Mutations in a minibinder against acyl carrier protein

The target is an acyl carrier protein from Acidobacteriota. The site is a mostly helical surface, with a hydrophobic patch bordered by largely acidic residues.

Target sequence: MSESVSPEVLTRVLRTLAETQKLPFEQVTPEATFEQLNIDSLDGINILFALENEFDINIPDESARLVRNVRQLAEGVQKLINEKPAPAA

Starting minibinder, 90 residues: SREVVVREVERLVEEFAARARRMPGLSEREREVLRAMLLEHLLSEESLERYSREFEGLSEKERNKAILEGMPEPLLDFREWLKEERRRQQ

This is the structural model for those sequences.
């Protein structure tokens, strides 16, 4: 069982981040840190909301505090997707 | 001095609140809550005590940086409040 993020999820996270922050897609790489991208704490909140909407997940504050770069963000999103229950009716 | 720190915190919080106006559709009330939560955290007894110890000899730029480093926690608390508030409105 892989702990890595799927290419689809990674691509969607990269796109969501680039769109939300109005950054060139080429600048948003998995290894980029939030500091390198000039993403501050308020920007981070906006990104978390965008990801929750994109993937229909809930990102706990504890998980958000541990994330230092885009790859870690995508890995966290993948984990939450894997843990997501079937949508309630 | 403590008065200088309080003024610097208030100014930085107002700058953040102004930026939040451009964020994903926060209402005026929601922005006011954000401002209040930031001030409550950054002007807490614990924060002011730490700033009093750490700010001696720092430039304004260095003090502002230290204050900004305190923003993530209350911002995450605000995010949780906002989610609950919007769920309650549904």
């Amino acid at each position: 069982m892989s702990e890595s993020v799927s290419p689809e999820v990674l691509t969607r996270v990269l796109r969501t981040l680039a769109e939300t922050q109005k950054l060139p897609f080429e600048q948003v790489t998995p290894e980029a840190t939030f500091e390198q991208l000039n993403i501050d704490s308020l920007d981070g909140i906006n990104i978390l909301f965008a990801l929750e909407n994109e993937f229909d997940i809930n990102i706990p504050d504890e998980s958000a505090r541990l994330v230092r770069n885009v790859r870690q963000l995508a890995e966290g999103v993948q984990k939450l997707i894997n843990e997501k229950p079937a949508p309630a009716a | 001095s403590r008065e200088v720190v309080v003024r610097e915190v208030e100014r930085l919080v107002e700058e953040f609140a102004a930026r939040a106006r451009r964020m994903p559709g926060l209402s005026e009330r929601e922005r006011e809550v954000l401002r209040a939560m930031l001030l409550e955290h950054l002007l807490s007894e614990e924060s002011l005590e730490r700033y009093s110890r750490e700010f001696e000899g720092l430039s304004e730029k260095e003090r502002n940086k230290a204050i900004l480093e305190g923003m993530p926690e209350p911002l995450l608390d605000f995010r949780e409040w906002l989610k609950e508030e919007r769920r309650r409105q549904q």

Structures and outcomes are all computed rather than measured, with changes in binding reflecting how favorably each predicted interface is rated.

At the start, helix 4 of the binder supplies most of the interface. Its P72 sits against target S41, while L75, L76 and L82 between them cover target L42, I45 and F49. Binder R79 and K83 run across this patch to the acidic rim. From helix 1, binder F16 and R19 meet target L42, and the following loop lies against target L42 and N46.

1. R19N+M23L leaves computed binding about where it starts. Binder R19 forms salt bridges with target D40 and D43 and leans on L42, whereas the shorter, neutral asparagine holds no lasting contact. The pose shifts, binder loop residue 23 moves from target L42 to F49, and binder P72 picks up L42. The new packing may offset the lost salt bridges. The starting design remains the running best.

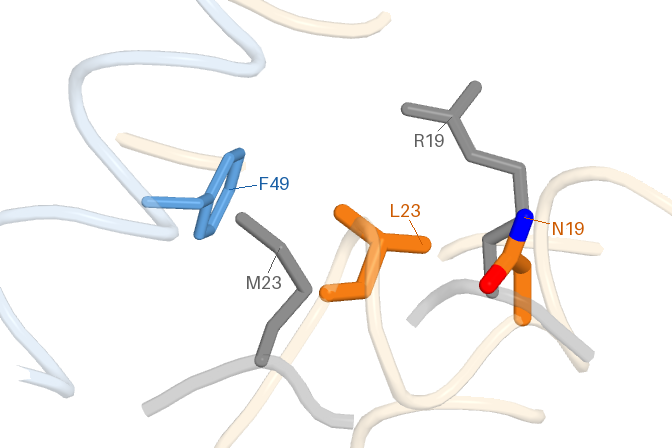
R19N+M23L with target F49, the old binder laid onto the new pose; old side chains are gray, new ones orange and target residues blue. Here and below, any dashes link polar atoms that lie close in one sampled model; only those that persist from model to model count as bonds in the text.

2. F16K+P72A is predicted to be harmless, but brings no gain. On binder helix 1, position 16 trades hydrophobic contact with target L42 for a salt bridge to D40. On helix 4, alanine only grazes target S41, where proline rested. Binder E73 also gains a salt bridge to target R65, and binder L76 loses target I45. These exchanges seem to balance, and neither mutation is kept.

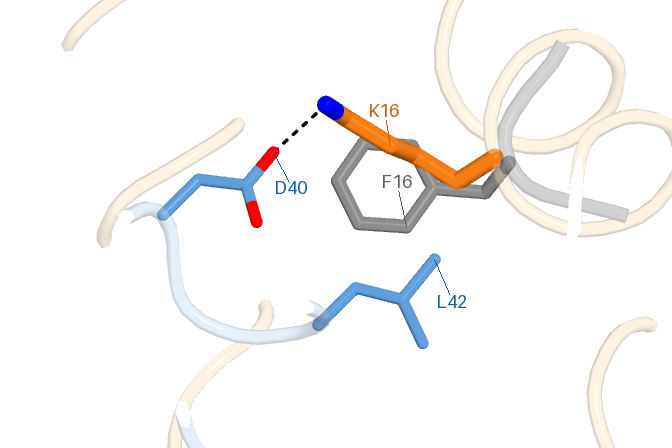
F16K with target D40 and L42.

3. With L68D+P72A, computed binding goes up. Binder L68, on helix 4, has no steady partner. The aspartate hydrogen-bonds to both the side chain and backbone of target S41, and its own backbone bonds to that serine too. S41 lies at the start of a helix, where an exposed backbone amide suits a carboxylate, apparently enough to outweigh the like charge of target D40 nearby. Binder K65 also gains a salt bridge to target E35. A72 again only grazes S41, so the contacts point toward D68, although it is not tested alone. Both mutations enter the running best.

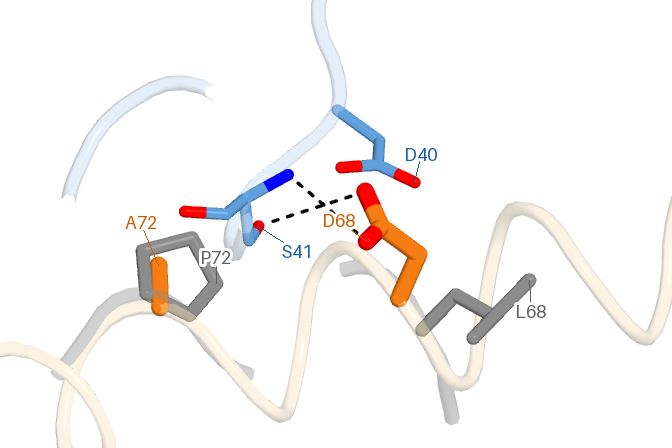
L68D+P72A with target D40 and S41.

4. R79Q is predicted to be very harmful. Binder R79, on helix 4, lays its long side chain across target I45, L48 and F49, while its charged tip pairs with E52 and D61 and hydrogen-bonds to the backbone of I59. Glutamine is shorter and uncharged, so it probably cannot serve both the hydrophobic patch and the acidic rim. The variant cannot be placed reliably on the target, and R79 stays.

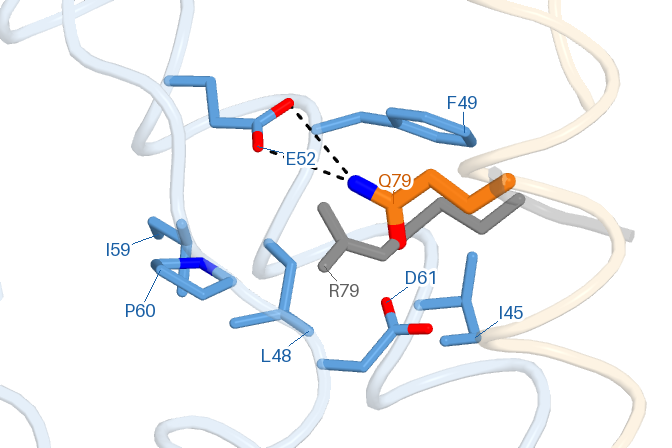
R79Q with target I45, L48, F49, E52, I59, P60 and D61.

5. L34M makes no appreciable difference to computed binding. Binder L34, on helix 2, has no lasting contact with the target, and methionine just brushes target L42. The position appears too peripheral for this hydrophobic swap to matter, and the running best is unchanged.

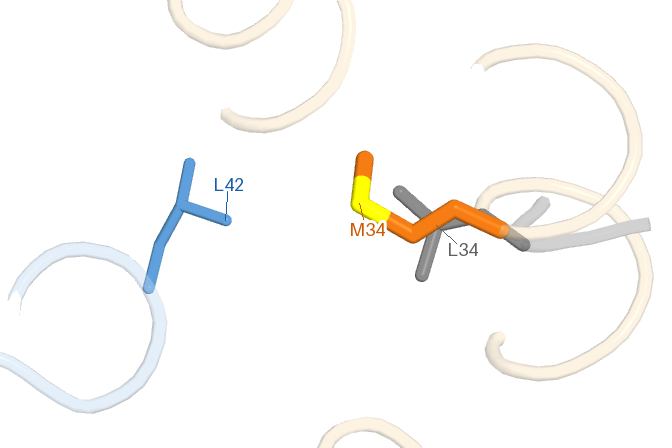
L34M with target L42.

6. Computed binding goes down sharply with F16W+R79Q. In the running best, binder F16 rests on target L42 and R79 spans the patch to reach E52 and D61; the variant has no dependable bound position. R79Q alone already causes a large loss, so this says little about tryptophan at position 16. The pair is dropped.

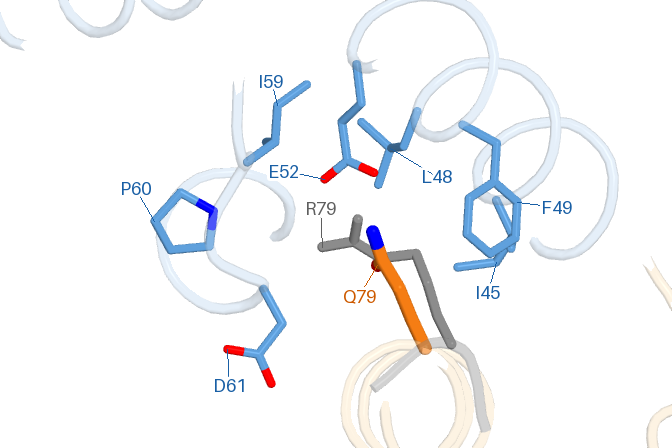
R79Q, from F16W+R79Q, with target residues including I45, F49, E52 and D61.

7. V4L+A66V+E69R is predicted to be helpful. Binder position 4 is on helix 1, positions 66 and 69 are on helix 4, and none holds a steady target contact before or after, so the contacts do not explain the gain. Replacing glutamate with arginine might suit an acidic target at a distance, and the larger hydrophobic residues might adjust the binder's own packing, but their effects cannot be separated. All three are carried forward.

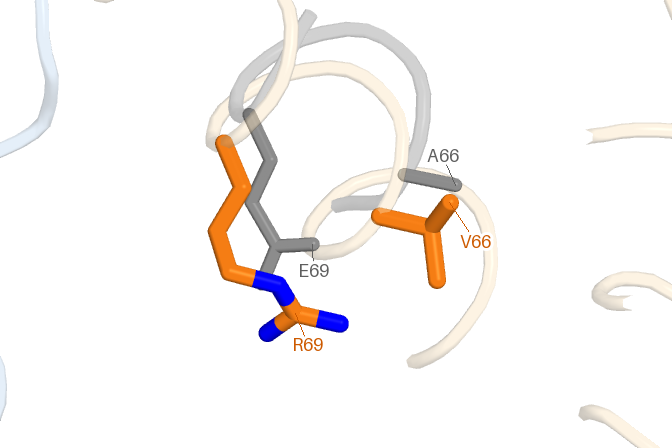
E69R and A66V, with no target residue close enough to be drawn.

8. R79E sends computed binding far down, leaving no trustworthy model of the complex. The arginine's salt bridges are to target E52 and D61, and a glutamate here would bring negative charge toward both. Together with R79Q, this suggests that the position needs positive charge, long reach or both. The running best keeps its arginine.

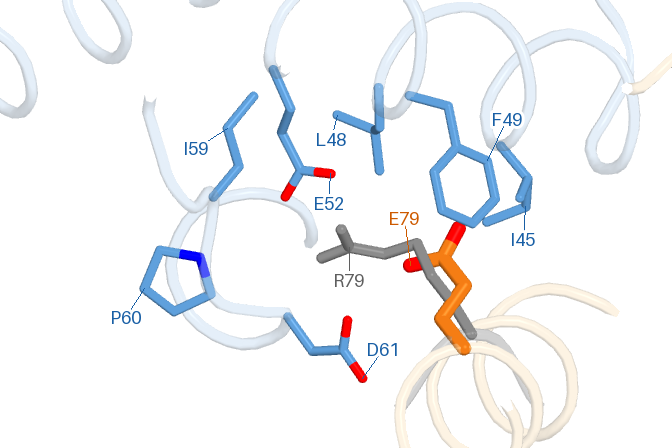
R79E laid onto the earlier design's pose, with target residues including I45, F49, E52 and D61.

9. K65Y+L75E+E80R, all on binder helix 4, is predicted to be strongly harmful. Beforehand, K65 pairs with target E35, L75 nestles against target S41, L42 and I45, and E80 sits near the like charge of target D61. Afterward the binder's placement is too uncertain to assign contacts. Burying a carboxylate at position 75 is a plausible cause, but the lost lysine or the new arginine could also contribute. None is kept.

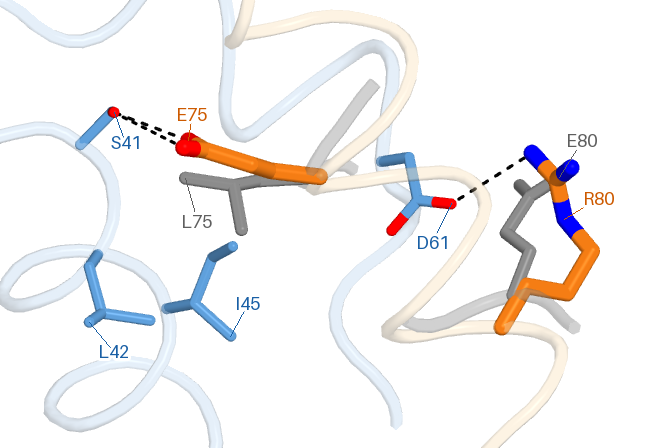
L75E and E80R with target S41, L42, I45 and D61.

10. For M71F+E73W+E80R, computed binding again goes down steeply. On helix 4 of the running best, M71 skims target S41, E73 forms a salt bridge with target R65, and E80 neighbors target D61. The variant adds bulky rings and removes the charge that pairs with R65, and no reliable pose emerges. Arginine at 80 looks complementary to D61, but any benefit fails to rescue the combination, which is set aside.

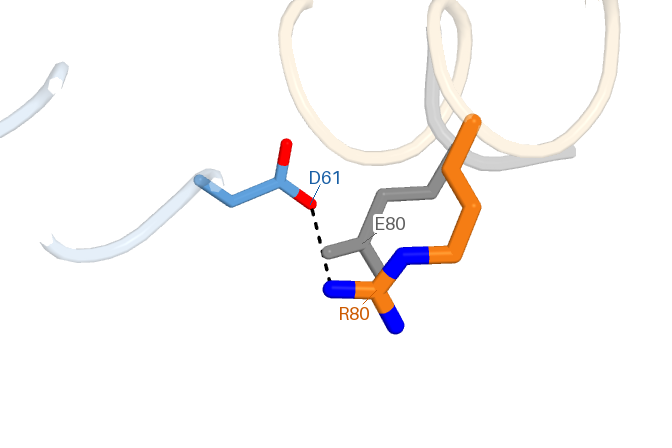
E80R with target D61.

11. D68K is predicted to be very harmful and is not kept. On charge alone, lysine should suit the neighboring target D40 better than binder D68 does. However, it cannot accept the hydrogen bonds that the aspartate side chain takes from target S41, and the binder no longer docks convincingly. Local hydrogen-bond geometry seems to count for more here than charge matching.

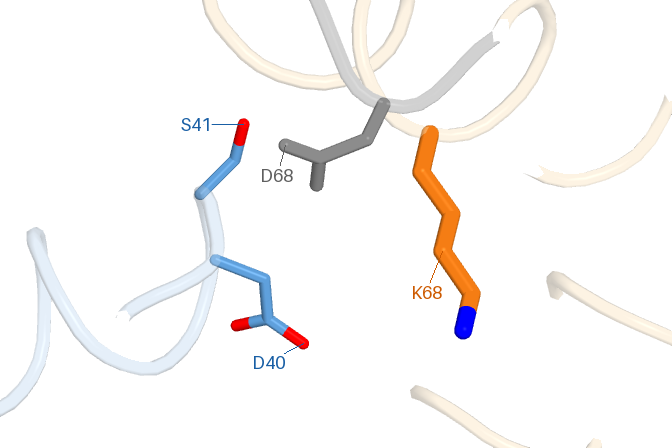
D68K with target D40 and S41.

12. With L76K, computed binding goes down, though less drastically. Binder L76, on helix 4, lies against target I45, D61 and R65. Lysine keeps only the contact with D61 and forms no salt bridge to it. The likely cost is the lost packing of the branched leucine, perhaps with some repulsion from R65. Binder D77 is no longer close to target D61, but that relief is apparently not enough, and L76 stays.

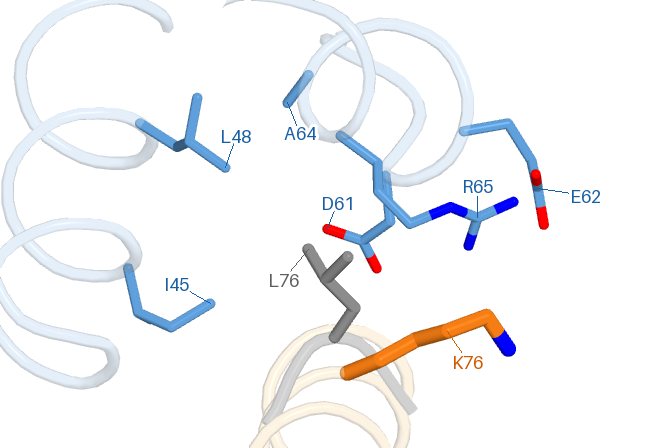
L76K with target I45, L48, D61, E62, A64 and R65.

13. D68L brings computed binding far down, with no well-defined complex. This restores the starting leucine, removing both the like charge beside target D40 and the side-chain hydrogen bonds to S41. Since neither lysine nor leucine can stand in for it, binder D68 probably earns its place through those bonds, and it is retained.

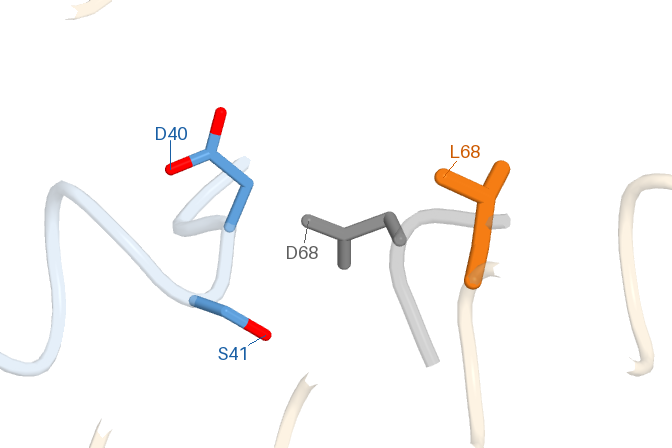
D68L with target D40 and S41.

14. L75Q is predicted to be severely harmful. Binder L75 fits against target S41, L42 and I45, whereas the glutamine variant has no reliable placement. A polar amide is probably a poor match for this largely hydrophobic spot. The result suggests that the glutamate in variant 9 was also costly, since even a neutral polar residue is not tolerated. The leucine stays.

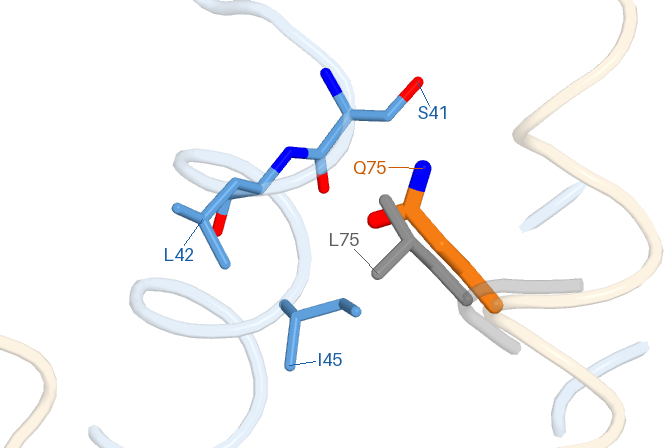
L75Q with target S41, L42 and I45.

15. M71F on its own makes computed binding go down heavily, and the bound pose becomes uncertain. Binder M71 only skims target S41, so its contacts do not account for so large a loss. A rigid ring may crowd the interface or the binder's core where flexible methionine fits. This mutation could be enough to explain variant 10, though that does not clear E73W or E80R. It is discarded.

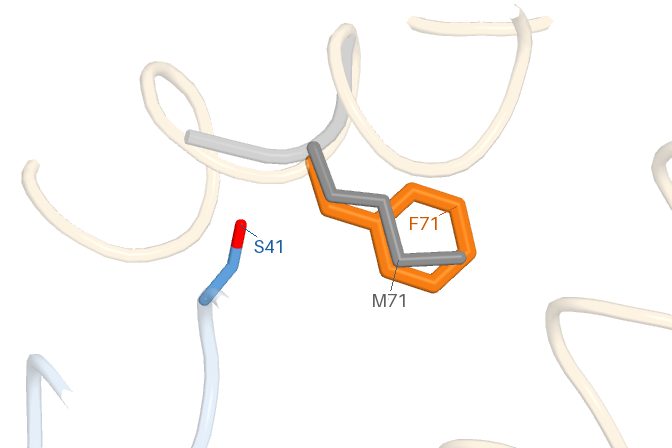
M71F with target S41.

16. A18E is predicted to be very helpful. Neither alanine nor glutamate at this position on binder helix 1 has a steady target contact, so the effect appears indirect. The backbone of binder M23 gains a hydrogen bond to target N46, binder K83 regains contact with target F49, and binder L75 loses target L42. The glutamate may influence how helix 1 and the following loop sit, but the contacts do not establish a mechanism. The mutation joins the running best.

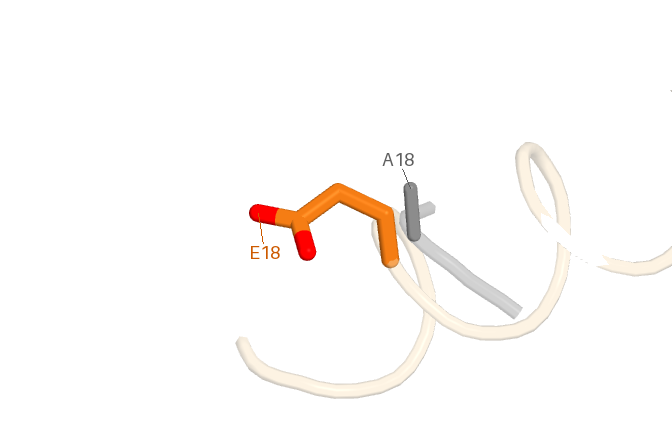
A18E, with no target residue close enough to be drawn.

The best design overall is variant 16, which carries V4L+A18E+A66V+L68D+E69R+P72A. Its computed binding is far above that of the starting design, and its interface is predicted with confidence.

Final sequence: SRELVVREVERLVEEFAERARRMPGLSEREREVLRAMLLEHLLSEESLERYSREFEGLSEKERNKVIDRGMAEPLLDFREWLKEERRRQQ

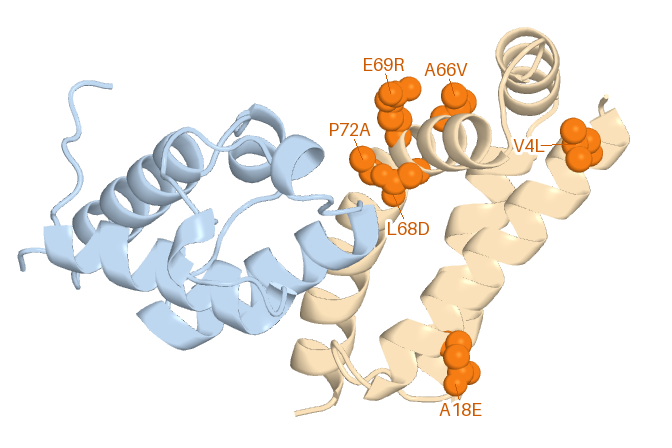
The whole final complex, with the target pale blue, the binder pale orange and side chains that differ from the start as orange spheres.

Against this target, the predictions favor a binder helix that covers the hydrophobic patch and makes specific polar contacts on either side. Binder position 79 calls for arginine, long enough to cross target I45, L48 and F49 and charged to meet E52 and D61. Position 68 calls for aspartate, hydrogen-bonded to target S41. Between them, leucines are favored at 75, against target S41 and I45, and at 76, against I45, D61 and R65. Binder L82 and K83 cover target F49, with K83 also reaching E52 and N58, though neither is varied.

Helix 1 and its loop look more adaptable. Binder F16 and R19 meet target L42 and the nearby acidic residues, and M23 meets N46, yet paired mutations involving these positions leave computed binding about level. The predictions also favor binder E18 and, as a group, L4, V66 and R69, none of which steadily touches the target.

The changes to avoid, by these predictions, are glutamine or glutamate at binder position 79, lysine or leucine at 68, a polar side chain at 75, lysine at 76 and phenylalanine at 71. A nearby acidic residue on the target is not reason enough to add a positive charge when doing so sacrifices hydrogen bonds or hydrophobic packing.